# Mutational analysis of a nanobody designed against a universal stress protein

The target is a universal stress protein from *Halopseudomonas*.

Target sequence: MHTILLPFDGSESAMRAAEYLVDFSATLGDVTVHVVNVQTEPKLFGNYVSPTMLDQLNAGALDHAAEVNAKVADKLRAANLAVQTHEIMGEVVSELVDAARKLGCTMIVMGTRGMGSLGNLVLGSVASQVVHETPIPVLLVK

Starting nanobody, numbered sequentially along its chain: QVQLVESGGGLVQAGGSLRLSCAASGSTEGIDLMGWYRQAPGKQRELVAAITDKGYTAYADSVKGRFTLSRDNAKNTVYLQMNSLKPEDTAVYYCNVGDDYQYWGQGTQVTVSS

In silico complex, binder last:
């Protein structure tokens, strides 16, 4: 039984990781994939925002995350993988590490870069921090 | 960097309408939120209408159903249509992004008389 966390933000790097996971999973027995998209709250810098309005902004972010996740989930399910999707508000690295623990993940498979990474970086800040913060194997896909 | 210029304020009677414009120039990369804020005398500046970088809109309860955001992508302009205006809507209105480098311009005054 392999339980894999796939951090996903819709980037080409994240999609390449998902595609590699399809190929890699052919060498594994039973595999469950948890696709996790973490969204951060907007920065409001001392302006007042009502709780209801913040709820609307967060709900919109999570709806978008679900649309992004659905796309890769369809690809993974078409390859006969068991898939669950998760959309989370919070700090990206801490929520990914926490999700891996709570979902009983045995490995993380992720891209080396995200949506906002600089083009010349070898390894994005999220990937670097996940490698440092998690006790389970991390497979980084270029 | 993005530059935002707001316009369209004025004096209007209660029950009336105004349309505010926010013209954007420059790059909007890395902006999570673009919003209309207002500040009445003696009050904290508040976000009343917003659109996220993914196109989702949100409104404060005090304006929901009366204010509507719309976007003209050809003109790179966001509009705030304000209907059924009340004296409580009297404020300086600002178009801005929710970034820690915020430049707050002069805004556009909206005054609603009873």

All structures and binding outcomes described here are computed predictions, not laboratory measurements.

## 1. Asp32Tyr, Thr52Leu and Gly55Lys

The first trial combines Asp32Tyr in the nanobody's CDR1 with Thr52Leu and Gly55Lys in CDR2. None of the original residues makes a persistent contact with the target. What these mutations do, in the prediction, is strengthen binding, and the variant becomes the current lead.

Tyr32 hydrogen-bonds to target Gln39 and rests against target His64. Leu52 meets Ala61 and Lys55 forms a salt bridge with Glu67, both on the target's helical surface. Nearby, nanobody Asp53 takes over from Lys54 in contacting His64 and adds a hydrogen bond, while framework residues Arg45 and Trp104 lose their contacts with target Asn47. The gain plausibly comes from giving idle positions complementary partners, although this trial cannot divide the credit among them.

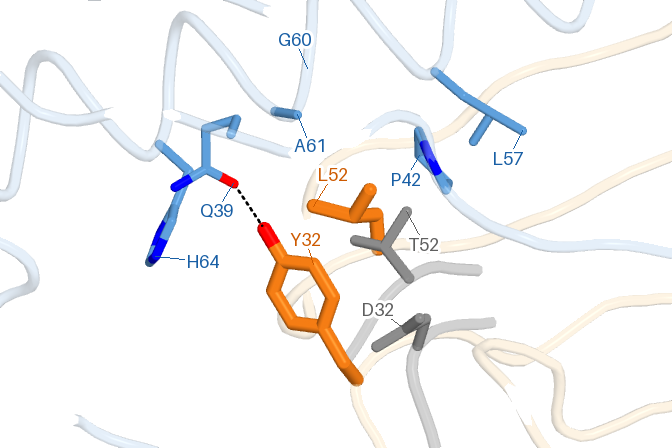
Thr52Leu and Asp32Tyr are shown near target Gln39, Ala61 and His64, with old side chains in gray, new ones in orange and target residues in blue. Each close-up shows one of several predicted models, with close polar atoms joined by dashes; the text follows the consensus of the predictions, so the two can differ.

## 2. Asp100Glu

Asp100, in CDR3, only grazes Lys43 in a target loop, and Asp100Glu lengthens it while keeping its negative charge. In the model, the mutant looks equivalent to the current lead and is not retained. Glu100 remains at the margin of Lys43, so the extra reach apparently does not turn proximity into a stable salt bridge.

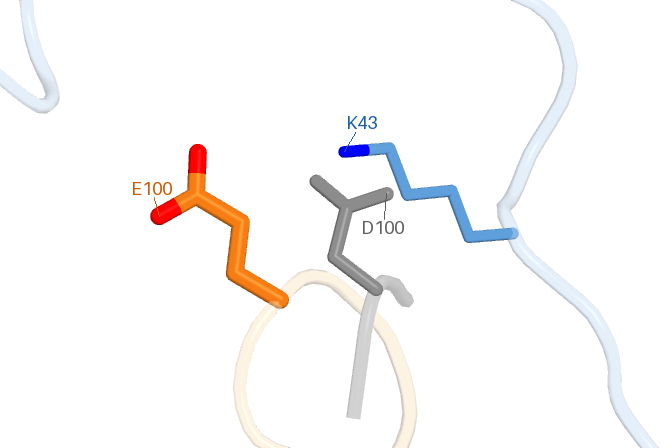
Asp100Glu is shown beside target Lys43.

## 3. Tyr56Asn

Tyr56, in CDR2, lies across target Gly60, Asp63 and His64 and hydrogen-bonds to Glu67. Tyr56Asn substitutes a short amide for its aromatic ring. Predicted binding after this mutation is reduced, and the current lead keeps tyrosine.

Asn56 touches only Gly60, and nanobody Asp53 no longer packs against target His64. Because glycine has no side chain, it leaves an open patch on a helix that a flat ring can cover. Asparagine is probably too small to cover this patch and also reach the residues beyond it.

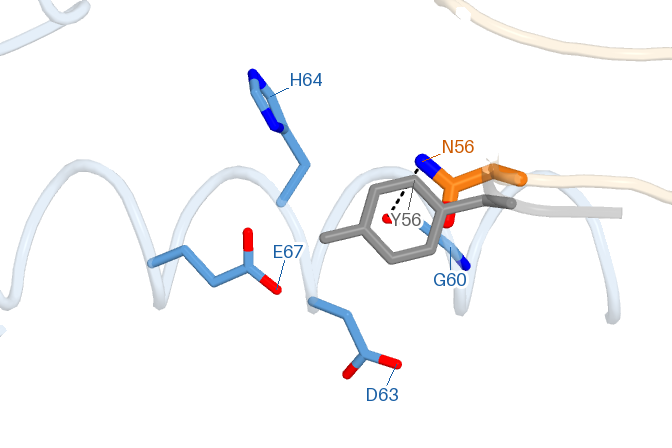
Tyr56Asn is shown with target Gly60, Asp63, His64 and Glu67.

## 4. Leu33Ile

In the current lead, Leu33 of CDR1 contacts Leu44 in the target loop. Leu33Ile moves the branch point of the side chain without altering its size. The change is predicted to be neutral for binding and is not carried forward. Ile33 rests against target Leu57 instead, which suggests that one hydrophobic contact has been exchanged for another of similar value.

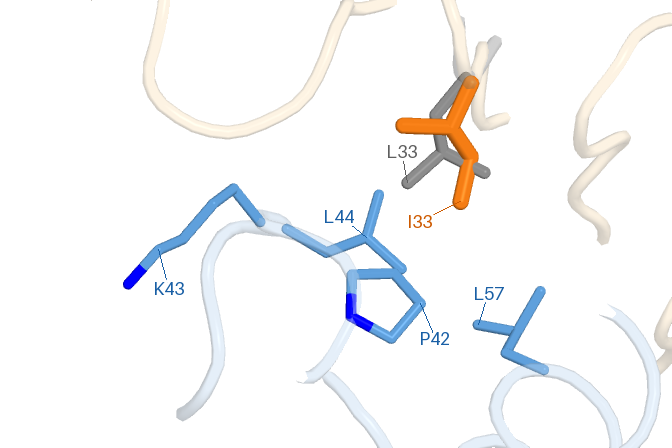
Leu33Ile is shown with target Pro42, Lys43, Leu44 and Leu57.

## 5. Leu52Glu, Tyr56Lys and Tyr59Asp

This trial places three charges in CDR2 through Leu52Glu, Tyr56Lys and Tyr59Asp. In the current lead, Leu52 contacts target Ala61, Tyr56 spans the helical surface from Gly60 to Glu67, and the backbone of Tyr59 hydrogen-bonds to target Gln56. The mutations are expected to leave the nanobody binding far less tightly, and the variant is set aside.

The model cannot place it reliably on the target, so new contacts cannot be assigned. A carboxylate at position 52 would be costly to bury against a nonpolar surface, and lysine at 56, although complementary in charge to the target's acidic residues, lacks a flat ring. Either could contribute, as could Asp59.

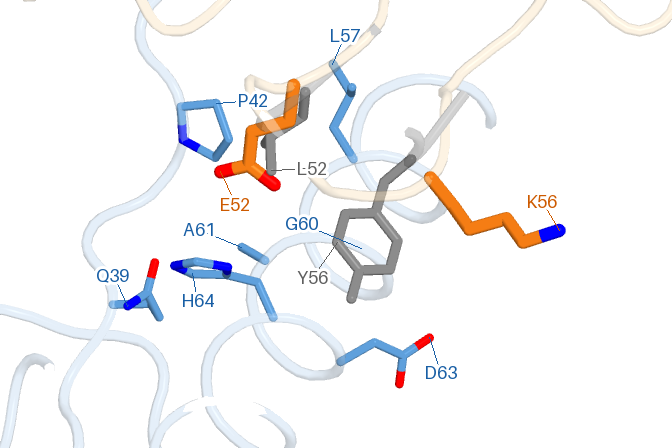
Tyr56Lys and Leu52Glu are shown near target Leu57, Gly60, Ala61 and Asp63, with the variant superimposed on the earlier design's pose.

## 6. Tyr56Glu, Ala58Pro and Tyr59Ser

Tyr56Glu, Ala58Pro and Tyr59Ser also fall within CDR2. Between the ring contacts of Tyr56 and the backbone hydrogen bond of Tyr59, Ala58 sits against target Gln56 and Leu57. The computed effect is a large loss of binding, and the current lead stands.

No dependable binding geometry emerges. Glutamate would bring negative charge toward target Asp63 and Glu67, while proline could distort the backbone that presents residue 59 to the target. Serine can in principle keep a backbone hydrogen bond, but its effect is not separable here.

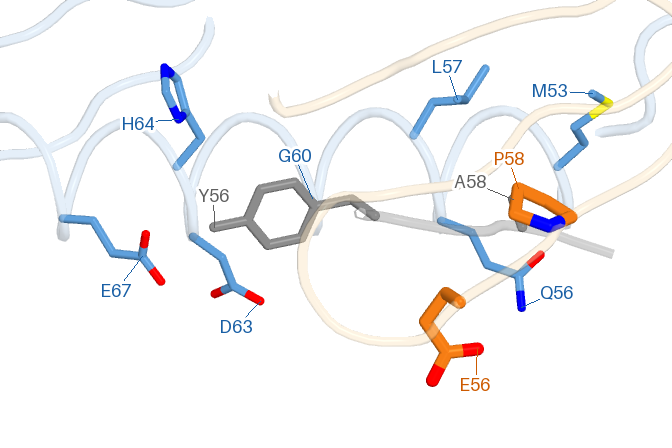
Ala58Pro and Tyr56Glu are shown with target Gln56, Leu57, Gly60, Asp63 and Glu67.

## 7. Tyr56Arg, Tyr59Ser and Asp99Asn

Here Tyr56Arg and Tyr59Ser replace the two CDR2 tyrosines that contact the target's helical surface, and Asp99Asn neutralizes a CDR3 residue that brushes target Lys43. The mutant looks like a major step backward in predicted binding and is discarded.

Its position on the target is again unresolved. Arginine might be expected to pair with target Asp63 or Glu67, yet any such attraction appears insufficient in this combination. Loss of the ring at position 56 is a plausible cause, although the other mutations may share responsibility.

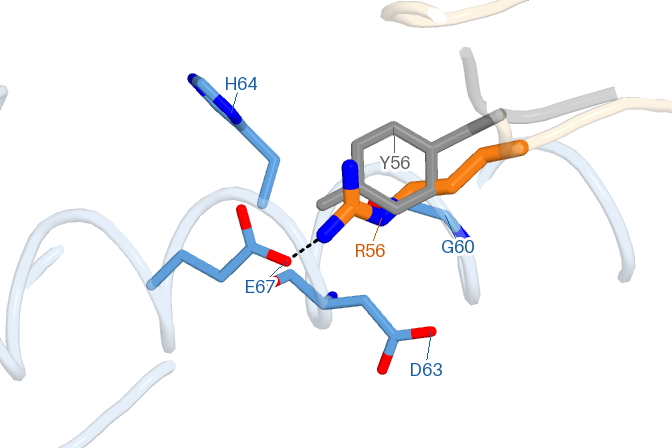
Tyr56Arg is shown with target Gly60, Asp63, His64 and Glu67.

## 8. Tyr56His

Tyr56His, made alone, puts an imidazole in place of the phenol that contacts target Gly60, Asp63, His64 and Glu67. Modelled binding after the mutation is essentially unchanged, and tyrosine stays in the current lead.

His56 covers Gly60 and Asp63 and hydrogen-bonds to Asp63, giving up the contacts with His64 and Glu67. Set beside the asparagine result, this suggests that the position benefits from a flat ring with a polar group, and that either acidic residue can serve as its hydrogen-bond partner.

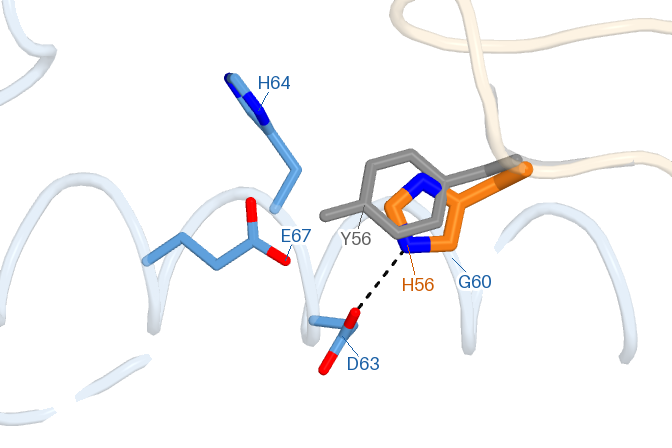
Tyr56His is shown with target Gly60, Asp63, His64 and Glu67.

## 9. Asp53Phe

Asp53, in CDR2, both packs against and hydrogen-bonds to target His64. Asp53Phe replaces its carboxylate with a nonpolar ring. The change is predicted to help binding greatly, and this variant becomes the current lead.

Phe53 keeps the packing against His64 without the hydrogen bond, and in CDR3 Asp99 now rests against target Lys43. A phenyl ring probably offers the histidine a broader surface and costs less to remove from water than aspartate. Removing a negative charge near target Asp63 and Glu67 may also help.

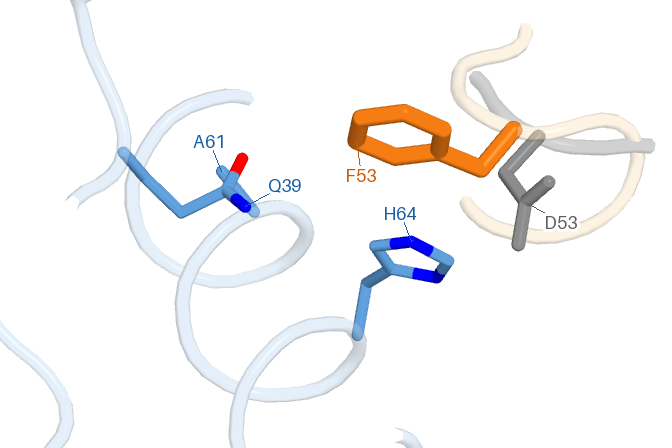
Asp53Phe is shown with target Gln39, Ala61 and His64.

## 10. Glu29Ser

Glu29, in CDR1, has no lasting contact with the target, and Glu29Ser makes it small and uncharged. The mutation is expected to leave the nanobody binding about as tightly as before and is not adopted. Ser29 likewise makes no steady contact. Nanobody Asp99 loses its packing against target Lys43 without evident cost, implying that this contact contributes little.

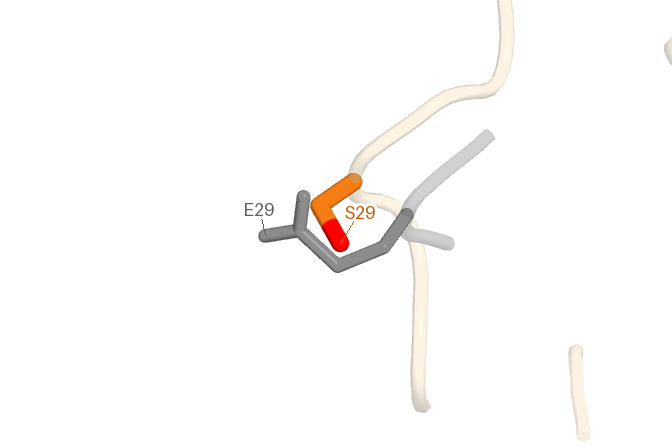
Glu29Ser is shown, with no target residue near enough to be drawn.

## 11. Asp100Glu with Phe53 present

Asp100Glu is now tested in the current lead containing Phe53, where Asp100 has no regular partner on the target. What it does, according to the model, is leave binding as it was, so aspartate remains. Glu100 finds no partner either, consistent with a position outside the working interface.

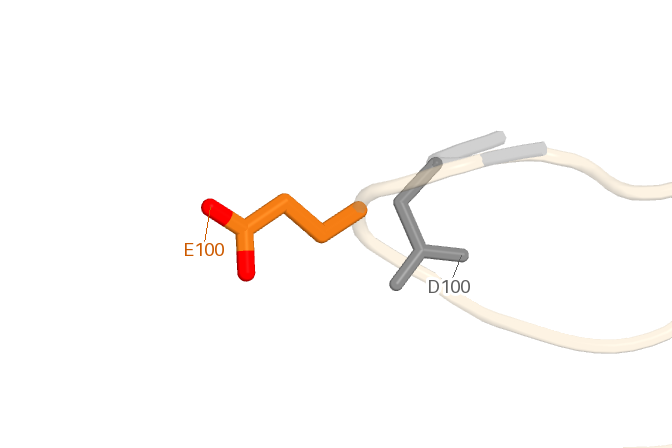
Asp100Glu is shown, with no target residue within drawing range.

## 12. Leu33Glu, Ala50Leu and Tyr56Glu

This trial combines Leu33Glu in CDR1 with Ala50Leu and Tyr56Glu in CDR2. Leu33 contacts target Leu44, Ala50 lightly touches target Met53 and Leu57, and Tyr56 covers the patch around target Gly60. The mutant looks far weaker in the prediction, and the current lead is kept.

The model settles on no trustworthy arrangement of the complex. Glu33 would put a charge among hydrophobic residues, Glu56 would trade a ring for likely repulsion, and Leu50 may be too bulky for its space. These are possibilities only, since none of the three is tested alone.

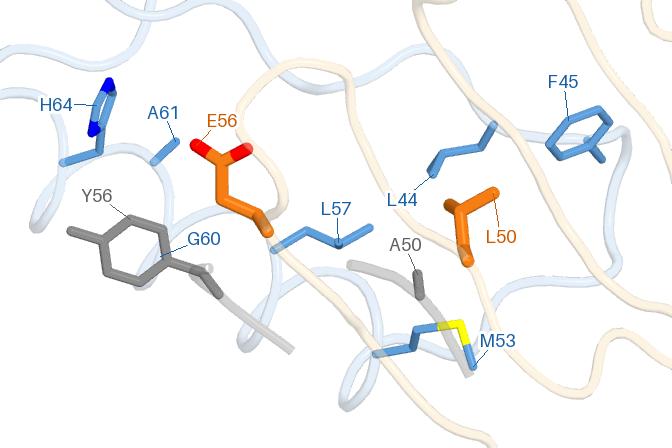
Tyr56Glu and Ala50Leu are shown with target Leu44, Met53, Leu57, Gly60 and His64.

## 13. Tyr101Asp

Tyr101, in CDR3, makes no sustained contact with the target, and Tyr101Asp exchanges its ring for a short acidic side chain. Computed binding after the mutation is about the same, and it is not carried forward. Asp101 also stays clear of the target, which probably explains why so large a chemical change is tolerated.

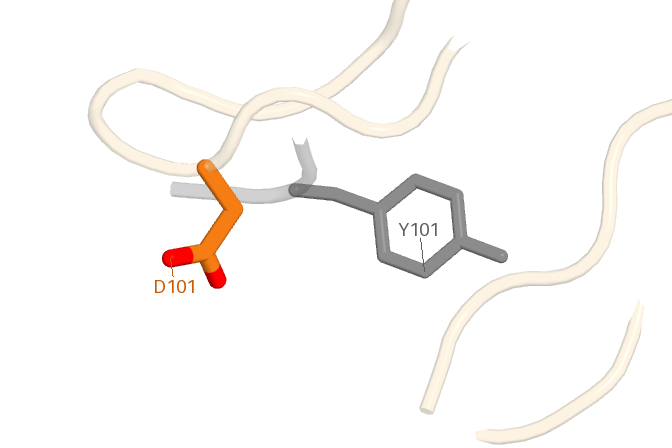
Tyr101Asp is shown, with no target residue close enough to appear.

## 14. Leu52Thr

In the current lead, Leu52 nestles against target Pro42, Leu57 and Ala61, bridging the loop and the helical surface. Leu52Thr restores the starting residue. The change is predicted to hurt binding severely, so leucine is retained.

With threonine, the nanobody has no well-defined placement on the target. The shorter, more polar side chain probably cannot fill this hydrophobic site. This single mutation isolates the importance of Leu52 in the current lead, though the dependence may be specific to this background, since the starting design docks with threonine here.

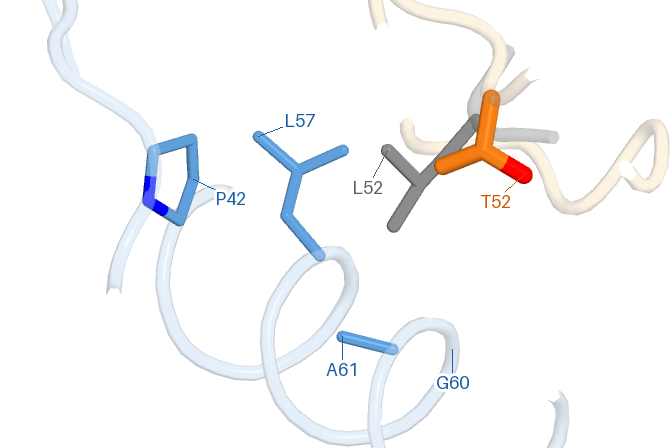
Leu52Thr is shown with target Pro42, Leu57, Gly60 and Ala61.

## 15. Phe53Pro, Gly98Ile and Asp99Asn

Phe53Pro in CDR2 is combined with Gly98Ile and Asp99Asn in CDR3. Phe53 lies against target His64, while Gly98 skims target Lys43 and Asp99 packs against it. Together, the mutations are expected to leave the nanobody binding much less tightly, and they are not kept.

Pro53 and Asn99 make no stable contacts, and Ile98 still only skims Lys43. The neighbouring CDR2 contacts shift, with Leu52 leaving target Ala61 for Gly60. Lys54 replaces Lys55 in the salt bridge to target Glu67, but also approaches the like-charged target Lys71. Loss of the phenyl ring and distortion by proline would explain this pattern, although the CDR3 mutations cannot be excluded.

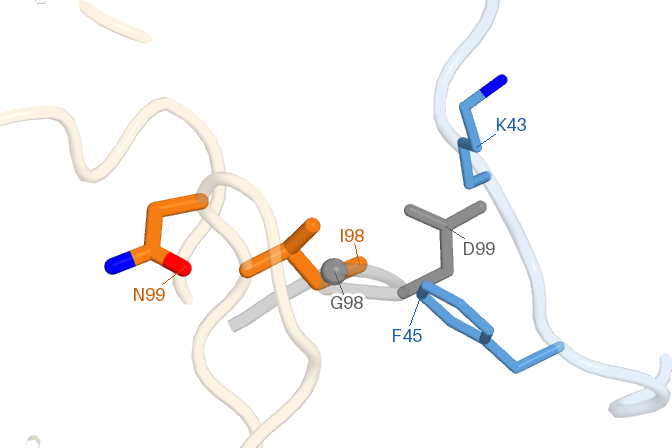
Asp99Asn and Gly98Ile are shown with target Lys43 and Phe45, with the old nanobody superimposed on the new pose.

## The final design and the target's preferences

The best design overall is that of trial 9, carrying Asp32Tyr, Thr52Leu, Asp53Phe and Gly55Lys. It is predicted to bind far better than the starting nanobody, with a confidently modelled interface.

Final sequence: QVQLVESGGGLVQAGGSLRLSCAASGSTEGIYLMGWYRQAPGKQRELVAAILFKKYTAYADSVKGRFTLSRDNAKNTVYLQMNSLKPEDTAVYYCNVGDDYQYWGQGTQVTVSS

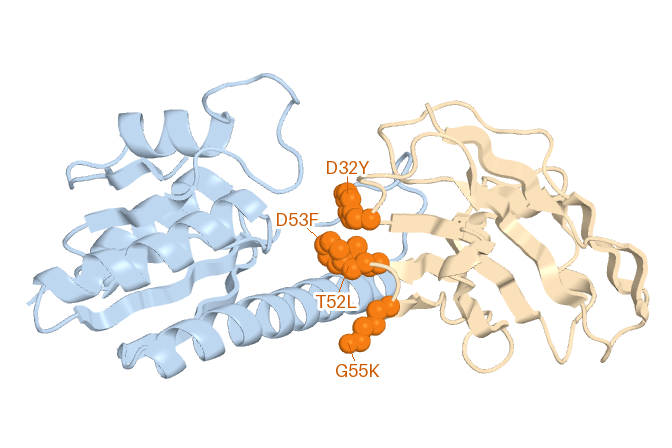
The final complex is shown with the target in pale blue, the nanobody in pale orange and the side chains that differ from the start as orange spheres.

The predictions favor a binder whose CDR2 covers the target's helical surface. Position 52 calls for a hydrophobic side chain such as leucine against target Pro42, Leu57 and Ala61. Position 53 favors phenylalanine against target His64. Position 56 suits a polar ring, tyrosine or histidine, lying over target Gly60 and hydrogen-bonding to Glu67 or Asp63. Lys55 complements target Glu67, although its contribution is never isolated, and neither is that of Tyr32, which has no steady contact in the final model.

Around this core, position 33 accepts leucine or isoleucine, while Ala58, the Tyr59 backbone and Ala60 meet target Gln56, Leu57 and Met53. Nanobody Leu47 packs against target Leu44, Val49 and Met53 and forms a backbone hydrogen bond with Tyr48, and nanobody Tyr37, Gln102 and Trp104 engage target Phe45. Positions 29, 100 and 101 are indifferent to the substitutions tried.

The predictions argue against threonine at position 52 and asparagine at 56. Less specifically, because the evidence comes from combined mutations, they also disfavor charges at positions 33, 52 and 56 and proline at 53 or 58.